The target is an anti-sigma factor antagonist from Thermomonosporaceae: MPHGAGEPADTTPPDPLRIRSGTRGPCLVVAAEGELTILTADLLREHVLADMRALTGPPLVVLDVGEVSFCDSSGLNALIVLWKAAHRADGELVLARPERRFRTIIERSGLDRHLIAHPSADEAVEALTRR

The starting binder is a nanobody, numbered sequentially along its chain: QVQLVESGGGLAKPGGSLRLSCVATGTISNFLSMGWYRQAPGKDRELVAEILILGGTNYADSVKGRFTISRDDAKNAVYLQMSDLKSEDTAVYYCNIEELGRRRRRSGLTDYWGQGTRVTVSS

In silico complex, binder last:
Amino acid sequence: MPHGAGEPADTTPPDPLRIRSGTRGPCLVVAAEGELTILTADLLREHVLADMRALTGPPLVVLDVGEVSFCDSSGLNALIVLWKAAHRADGELVLARPERRFRTIIERSGLDRHLIAHPSADEAVEALTRR
Amino acid sequence: QVQLVESGGGLAKPGGSLRLSCVATGTISNFLSMGWYRQAPGKDRELVAEILILGGTNYADSVKGRFTISRDDAKNAVYLQMSDLKSEDTAVYYCNIEELGRRRRRSGLTDYWGQGTRVTVSS
Repeated sequence: MPHGAGEPADTTPPDPLRIRSGTRGPCLVVAAEGELTILTADLLREHVLADMRALTGPPLVVLDVGEVSFCDSSGLNALIVLWKAAHRADGELVLARPERRFRTIIERSGLDRHLIAHPSADEAVEALTRR
Repeated sequence: QVQLVESGGGLAKPGGSLRLSCVATGTISNFLSMGWYRQAPGKDRELVAEILILGGTNYADSVKGRFTISRDDAKNAVYLQMSDLKSEDTAVYYCNIEELGRRRRRSGLTDYWGQGTRVTVSS
């Protein structure tokens, strides 16, 4: 997947969020690096929604956030939207490798029992494929 | 059992305003989102605006700055204030509330939908 999407060419600033997508077995694995804020949340949301629409059947999504250094309420809103989209399609979305601050935000929002986190992408993929 | 009752649709001129209302009957104990979707003839249903459990709002790009979503918890209501209406806003508008499930391995959402209220913007 290309980076820097949506920006005009010649004077592009560095992306504050980088996104890579791929598949492992039946799972869509999306890795994000950088900050999830009001400036970047739409980029992540649109990218993952497009990836899910390209799948056949219920989406099984692992969102690897191990390289996400900061997430505010805009980032959480995007994650909620993505989680909803996966469930509406009879799929599932889980997180992999959230850092302690990231986990704390999810727990304080009351979403930790629904937006499930795994310590690695491999474990997340295994959990979704056993279902 | 939860039912959604919509009101406020109708005919408007371009540049005009309408206020859509949606009142939930029954108890919603664990909502994830409340919002409005619309469907124009021949098009897929699309999100217009929503309020998420943490208070964040999302708007379709086509309505940003013109529409405002709000809620009134005491009345179990969600509202869509539509201003500067355009012909492209003509559609059936549906109220949606999503409730979180309680079990990890089951579908995590229960969707409630209204019957829809028609908005027509024409000169």

The site is mostly helical. Target Leu76, Ile80 and Trp83 offer a hydrophobic surface, bordered by Asn77, Ser109, His114 and the positively charged Lys84 and Arg88. The binder starts with leucines against that surface and with Glu50 and Glu98 forming salt bridges. All structures and outcomes here are computed, not measured.

What happens with Ser33→Asn + Asn96→Ser + Leu109→Tyr + Asp111→Asn, in CDR1 and CDR3?

Prediction: The variant ranks lower, and it cannot be placed reliably on the target. Originally, binder Ser33 hydrogen-bonds to target Lys84, and binder Leu109 rests on target Trp83 and Lys84. Disturbing either could matter, but no substitution is tested separately.

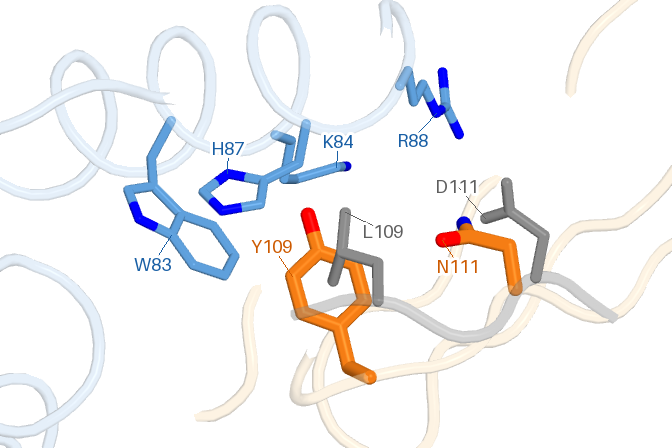
Leu109→Tyr and Asp111→Asn are overlaid on the earlier pose near target Trp83, Lys84, His87 and Arg88, with old side chains gray, new ones orange and target residues blue. Throughout, dashed lines are the polar contacts of just the one model drawn; some don't hold up in repeat predictions, and the text doesn't count them.

How does Gly108→Gln in CDR3 fare?

Prediction: It ranks much higher and becomes the current lead. The glutamine only grazes target His87, but its neighbours gain contacts. Binder Arg102 hydrogen-bonds to the backbone of target Arg113, while binder Ser107 meets target Trp83 and hydrogen-bonds to His114. Replacing a flexible glycine may settle the loop.

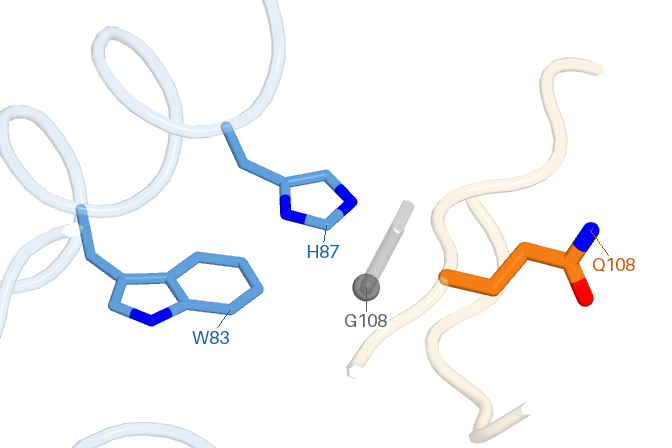
Gly108→Gln is shown with target Trp83 and His87.

What does Leu54→Phe do in CDR2?

Prediction: This design ranks lower. Both side chains lie against target Leu76, Ile80, Ser109 and Leu111, so the ring finds no new partner. The contacts do not explain the drop.

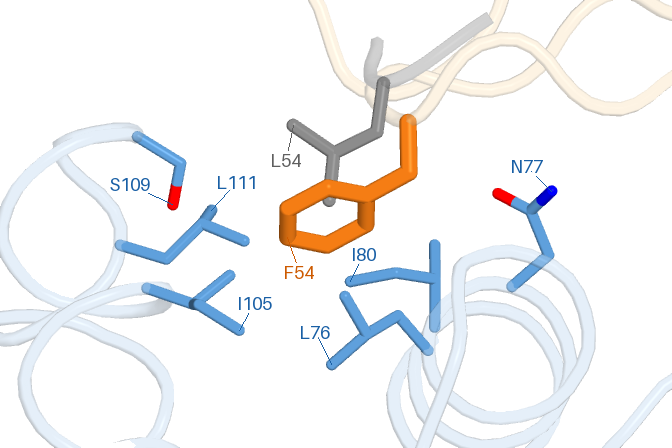
Leu54→Phe is shown among target Leu76, Asn77, Ile80, Ser109 and Leu111.

And Leu109→Phe in CDR3?

Prediction: It ranks far lower. The ring keeps leucine's contacts with target Trp83 and His87, and binder Gly101 gains a backbone hydrogen bond to target His114. However, binder Leu32 leaves target Ile80, binder Ser107 leaves target Trp83, and binder Arg102 loses its hydrogen bond. A rigid ring here probably displaces its neighbours.

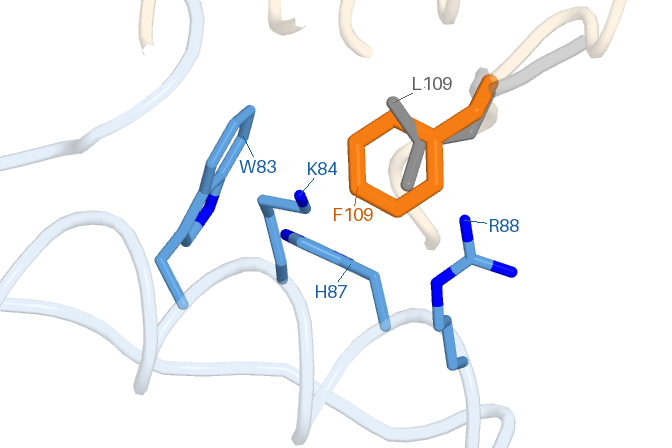
Leu109→Phe is shown beside target Trp83, Lys84, His87 and Arg88.

Where does Ile53→Arg + Gln108→Val, in CDR2 and CDR3, land?

Prediction: The pair ranks higher and is carried forward. Binder position 53 trades packing on target Leu111 for a hydrogen bond to the target's Ser109 backbone, a plausible source of the gain, although binder Asn58 loses its bond to target Asn77. Val108 makes no lasting contact, suggesting that the earlier benefit did not require glutamine itself.

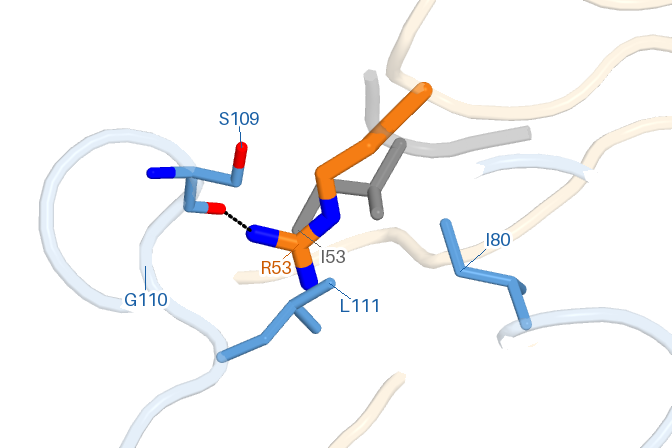
Ile53→Arg is shown near target Ile80, Ser109, Gly110 and Leu111.

What about Asn30→Asp + Leu54→Phe + Leu100→Ala, one in each CDR?

Prediction: Together they rank higher, giving a new current lead. Where asparagine only brushed target His114, Asp30 hydrogen-bonds to it and forms a salt bridge with target Arg113. Phe54 adds target Ser73, Asn77 and Leu111 to leucine's partners, with a backbone hydrogen bond to Asn77. Ala100 still touches target Trp83 and His114. Since Phe54 alone ranked lower, either its surroundings now suit it or its companions outweigh its cost.

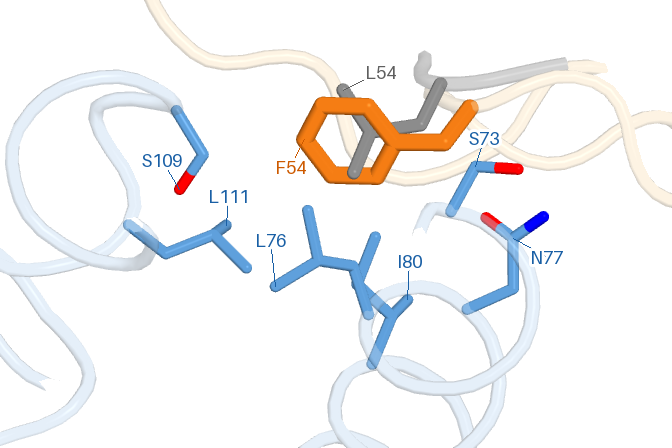
Leu54→Phe is shown with target Ser73, Leu76, Asn77, Ile80, Ser109 and Leu111.

How does CDR3 take Glu99→Arg + Arg105→Gly + Ser107→Pro + Thr110→Glu?

Prediction: The set ranks higher, and all four are kept. Only position 107 has a steady hold on the target. Serine touched target Trp83 and hydrogen-bonded to His87 and His114, whereas proline nestles against His114 and Ile116. Proline may stiffen the loop usefully, though the other three could act indirectly.

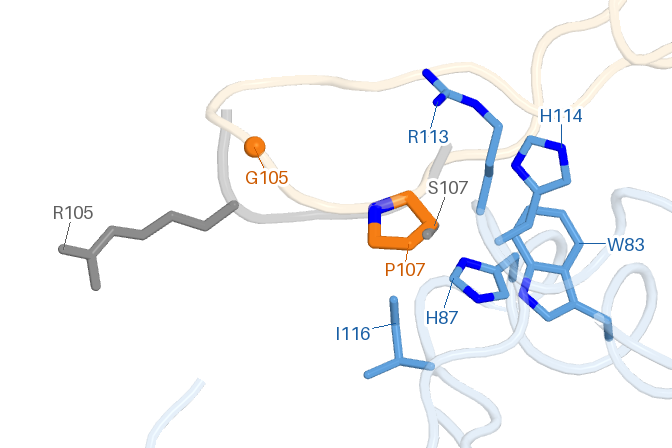
Ser107→Pro and Arg105→Gly are shown with target Trp83, His87, Arg113, His114 and Ile116.

Does Ala100→Gly in CDR3 make a difference?

Prediction: It ranks about level, so alanine stays. Without the methyl group, contact with target Trp83 and His114 becomes marginal. That packing apparently contributes little.

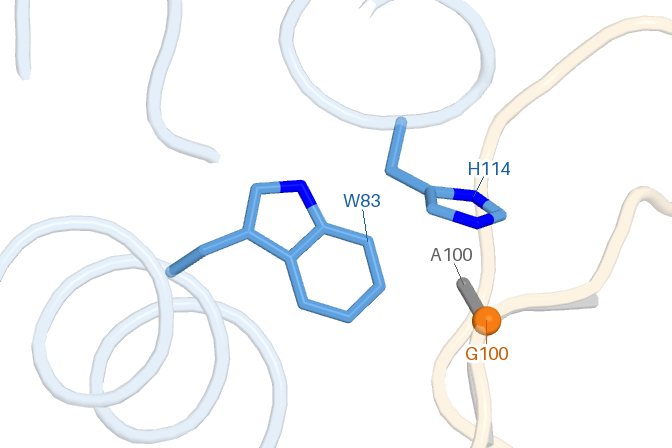
Ala100→Gly is shown beside target Trp83 and His114.

What follows from Gly56→Ala in CDR2?

Prediction: The rank is essentially unchanged, and glycine remains. Alanine presses on target Asn77, which glycine only skimmed, but binder Phe54 stops packing against target Ser73 and Asn77. The gain and loss may cancel.

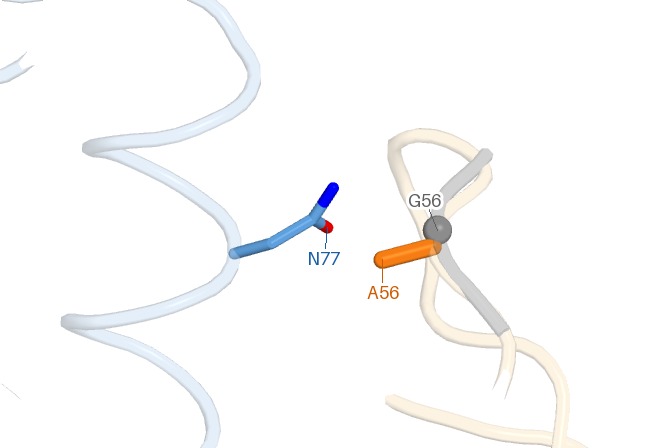
Gly56→Ala is shown next to target Asn77.

How does CDR2 respond to Arg53→Ile + Gly55→Pro?

Prediction: The design ranks much lower. Ile53 touches target Ile80, but its hydrocarbon side chain cannot replace arginine's hydrogen bond to the target's Ser109 backbone. Pro55 gains a backbone hydrogen bond to target Asn77, while binder Asp30 comes away from target His114. The lost bond at 53 or a loop constrained by proline could be responsible.

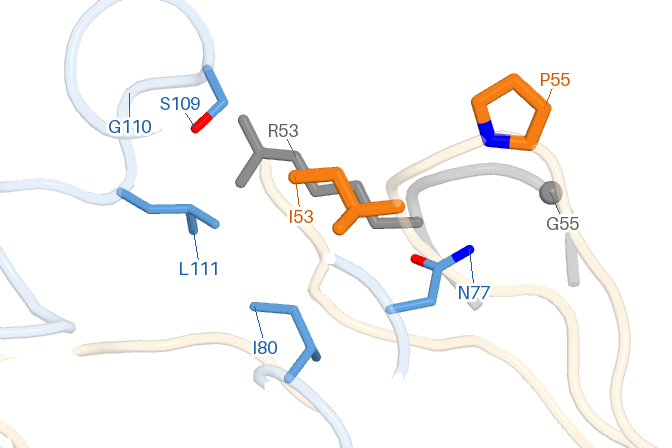
Arg53→Ile and Gly55→Pro are shown with target Asn77, Ile80, Ser109 and Leu111.

What comes of Phe54→Ile + Gly56→Asp + Arg106→Lys, in CDR2 and CDR3?

Prediction: This combination ranks far lower. Ile54 covers only target Leu76, Asn77 and Ile80, and Lys106 lacks arginine's salt bridge to target Glu92 while remaining near the positive target Arg131. Binder Asp30 again loses target His114. New hydrogen bonds from binder Asp56 and Asn58 to target Asn77 seemingly cannot compensate.

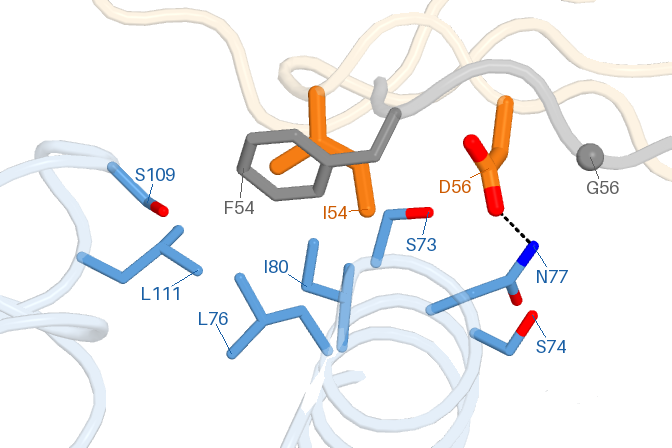
Phe54→Ile and Gly56→Asp are shown with target Ser73, Leu76, Asn77 and Ile80.

Where does Leu52→Tyr + Val108→Gly, in CDR2 and CDR3, place?

Prediction: It ranks lower. Tyr52 meets target Asn77 and Val81 just as leucine does, and Gly108, like valine, hardly reaches target Trp83 and His87. The contacts offer no explanation, but the result fits the earlier benefit of removing glycine at 108.

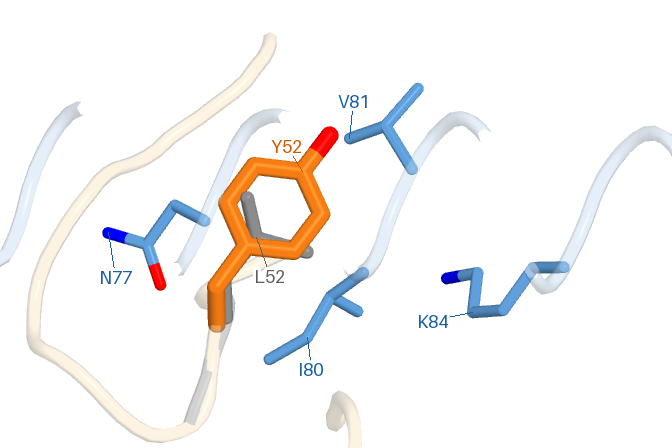
Leu52→Tyr is shown with target Asn77, Ile80, Val81 and Lys84.

What is the effect of Arg53→Tyr + Phe54→Ser in CDR2?

Prediction: The pair ranks about the same and is not adopted. Ser54 gives up the ring's broad packing and holds just a hydrogen bond to target Asn77. Tyr53 preserves the bond to the target's Ser109 backbone and, along with binder Leu52, picks up target Ile80. Neighbours can apparently share the job of covering this patch.

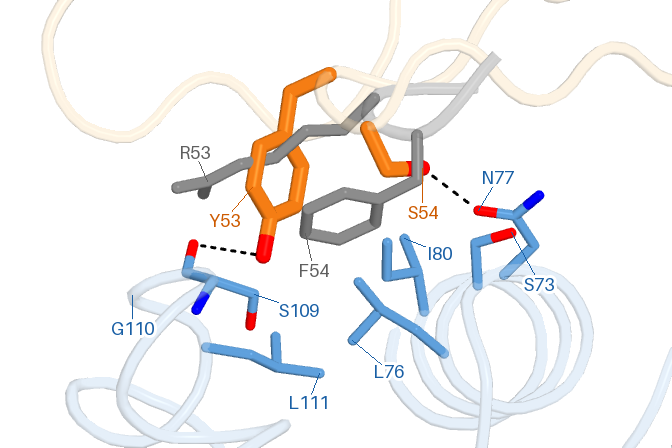
Arg53→Tyr and Phe54→Ser are shown with target Leu76, Asn77, Ile80 and Ser109.

And Asp30→Ser + Glu98→Asp + Leu109→Met, in CDR1 and CDR3?

Prediction: The rank barely moves, and the current lead stands. Asp98 retains the salt bridges to target Lys84 and Arg88, and flexible Met109 matches leucine's packing on target Trp83, Lys84 and Arg88. Ser30 loses target His114 while binder Arg53 gains target Ile80, so losing the His114 bond need not cause a drop.

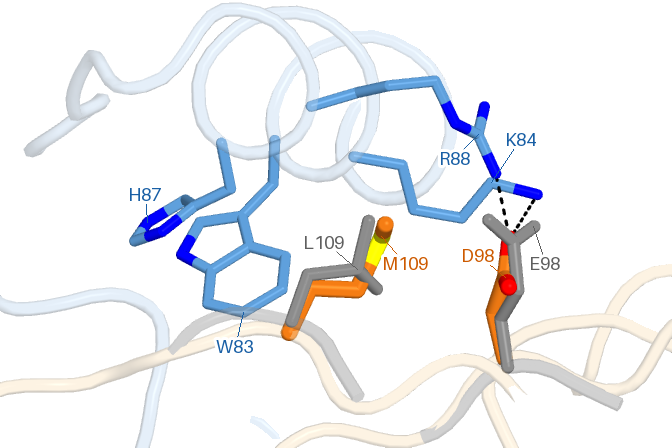
Leu109→Met and Glu98→Asp are shown with target Trp83, Lys84, His87 and Arg88.

What happens with Glu50→Tyr + Ala100→Ser + Arg106→Trp, in CDR2 and CDR3?

Prediction: The variant ranks much lower. Tyr50 merely leans on target Lys84, where glutamate paired with its charge. Trp106 spreads over target Glu92, Val94, Ala127, Leu128 and Arg131 but forfeits the Glu92 salt bridge. Ser100 hydrogen-bonds to target His114 as binder Asp30 lets go. The added packing probably cannot repay the lost charge pairs.

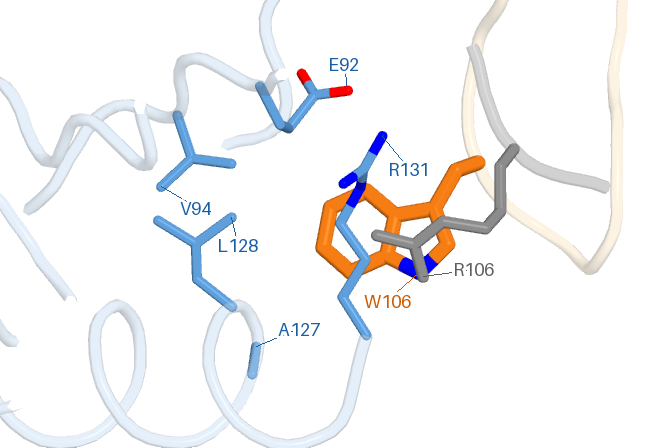
Arg106→Trp is shown with target Glu92, Val94, Ala127, Leu128 and Arg131.

How does Leu32→Ala + Phe54→Ile + Gly55→Tyr, in CDR1 and CDR2, fare?

Prediction: It ranks far lower, with no trustworthy binding pose. In the current lead, binder Leu32 spans target Ile80, Trp83 and Lys84, and binder Phe54 covers the adjoining patch. Shrinking both while putting a ring at position 55 may undo the central fit.

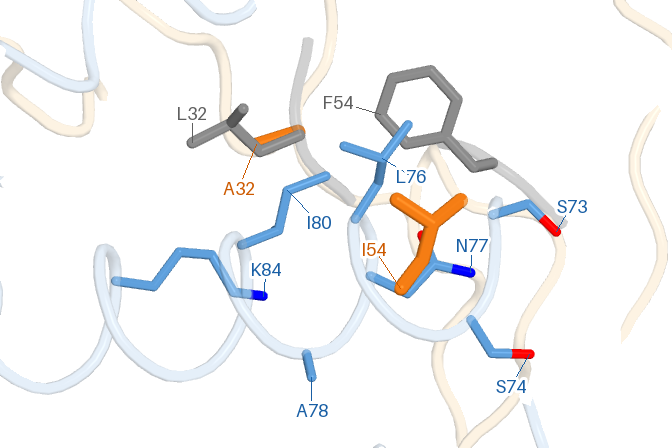
Phe54→Ile and Leu32→Ala are overlaid on the earlier pose near target Leu76, Asn77, Ile80 and Lys84.

The best design overall is the one completed by Glu99→Arg + Arg105→Gly + Ser107→Pro + Thr110→Glu. It ranks far higher than the start, with a confidently predicted interface: QVQLVESGGGLAKPGGSLRLSCVATGTISDFLSMGWYRQAPGKDRELVAEILRFGGTNYADSVKGRFTISRDDAKNAVYLQMSDLKSEDTAVYYCNIERAGRRRGRPVLEDYWGQGTRVTVSS

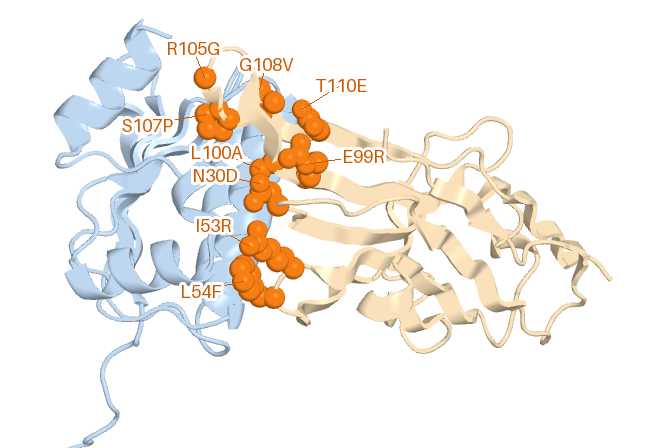
The final complex shows the target in pale blue, the binder in pale orange and side chains that differ from the start as orange spheres.

For this target, the predictions favor hydrophobic cover over Leu76, Ile80 and Trp83, framed by matching charges. On the binder, that means leucine at 32, leucine or methionine at 109, and Phe54 in the right company, or Tyr53 with Ser54. Acids at binder 50 and 98 suit target Lys84 and Arg88, while binder Arg106 suits target Glu92. Binder 53 appears to need a hydrogen-bond donor that reaches the target's Ser109 backbone. Binder Pro107 and Asp30 fit beside target His114, though Asp30 seems dispensable, and position 100 can be small.

The clearest things to avoid, each tested singly, are glycine at binder 108 and phenylalanine at binder 109. Combined substitutions also argue, less directly, against shrinking Leu32, placing isoleucine at 54, replacing Gly55 with proline or tyrosine, and giving up salt bridges for more packing.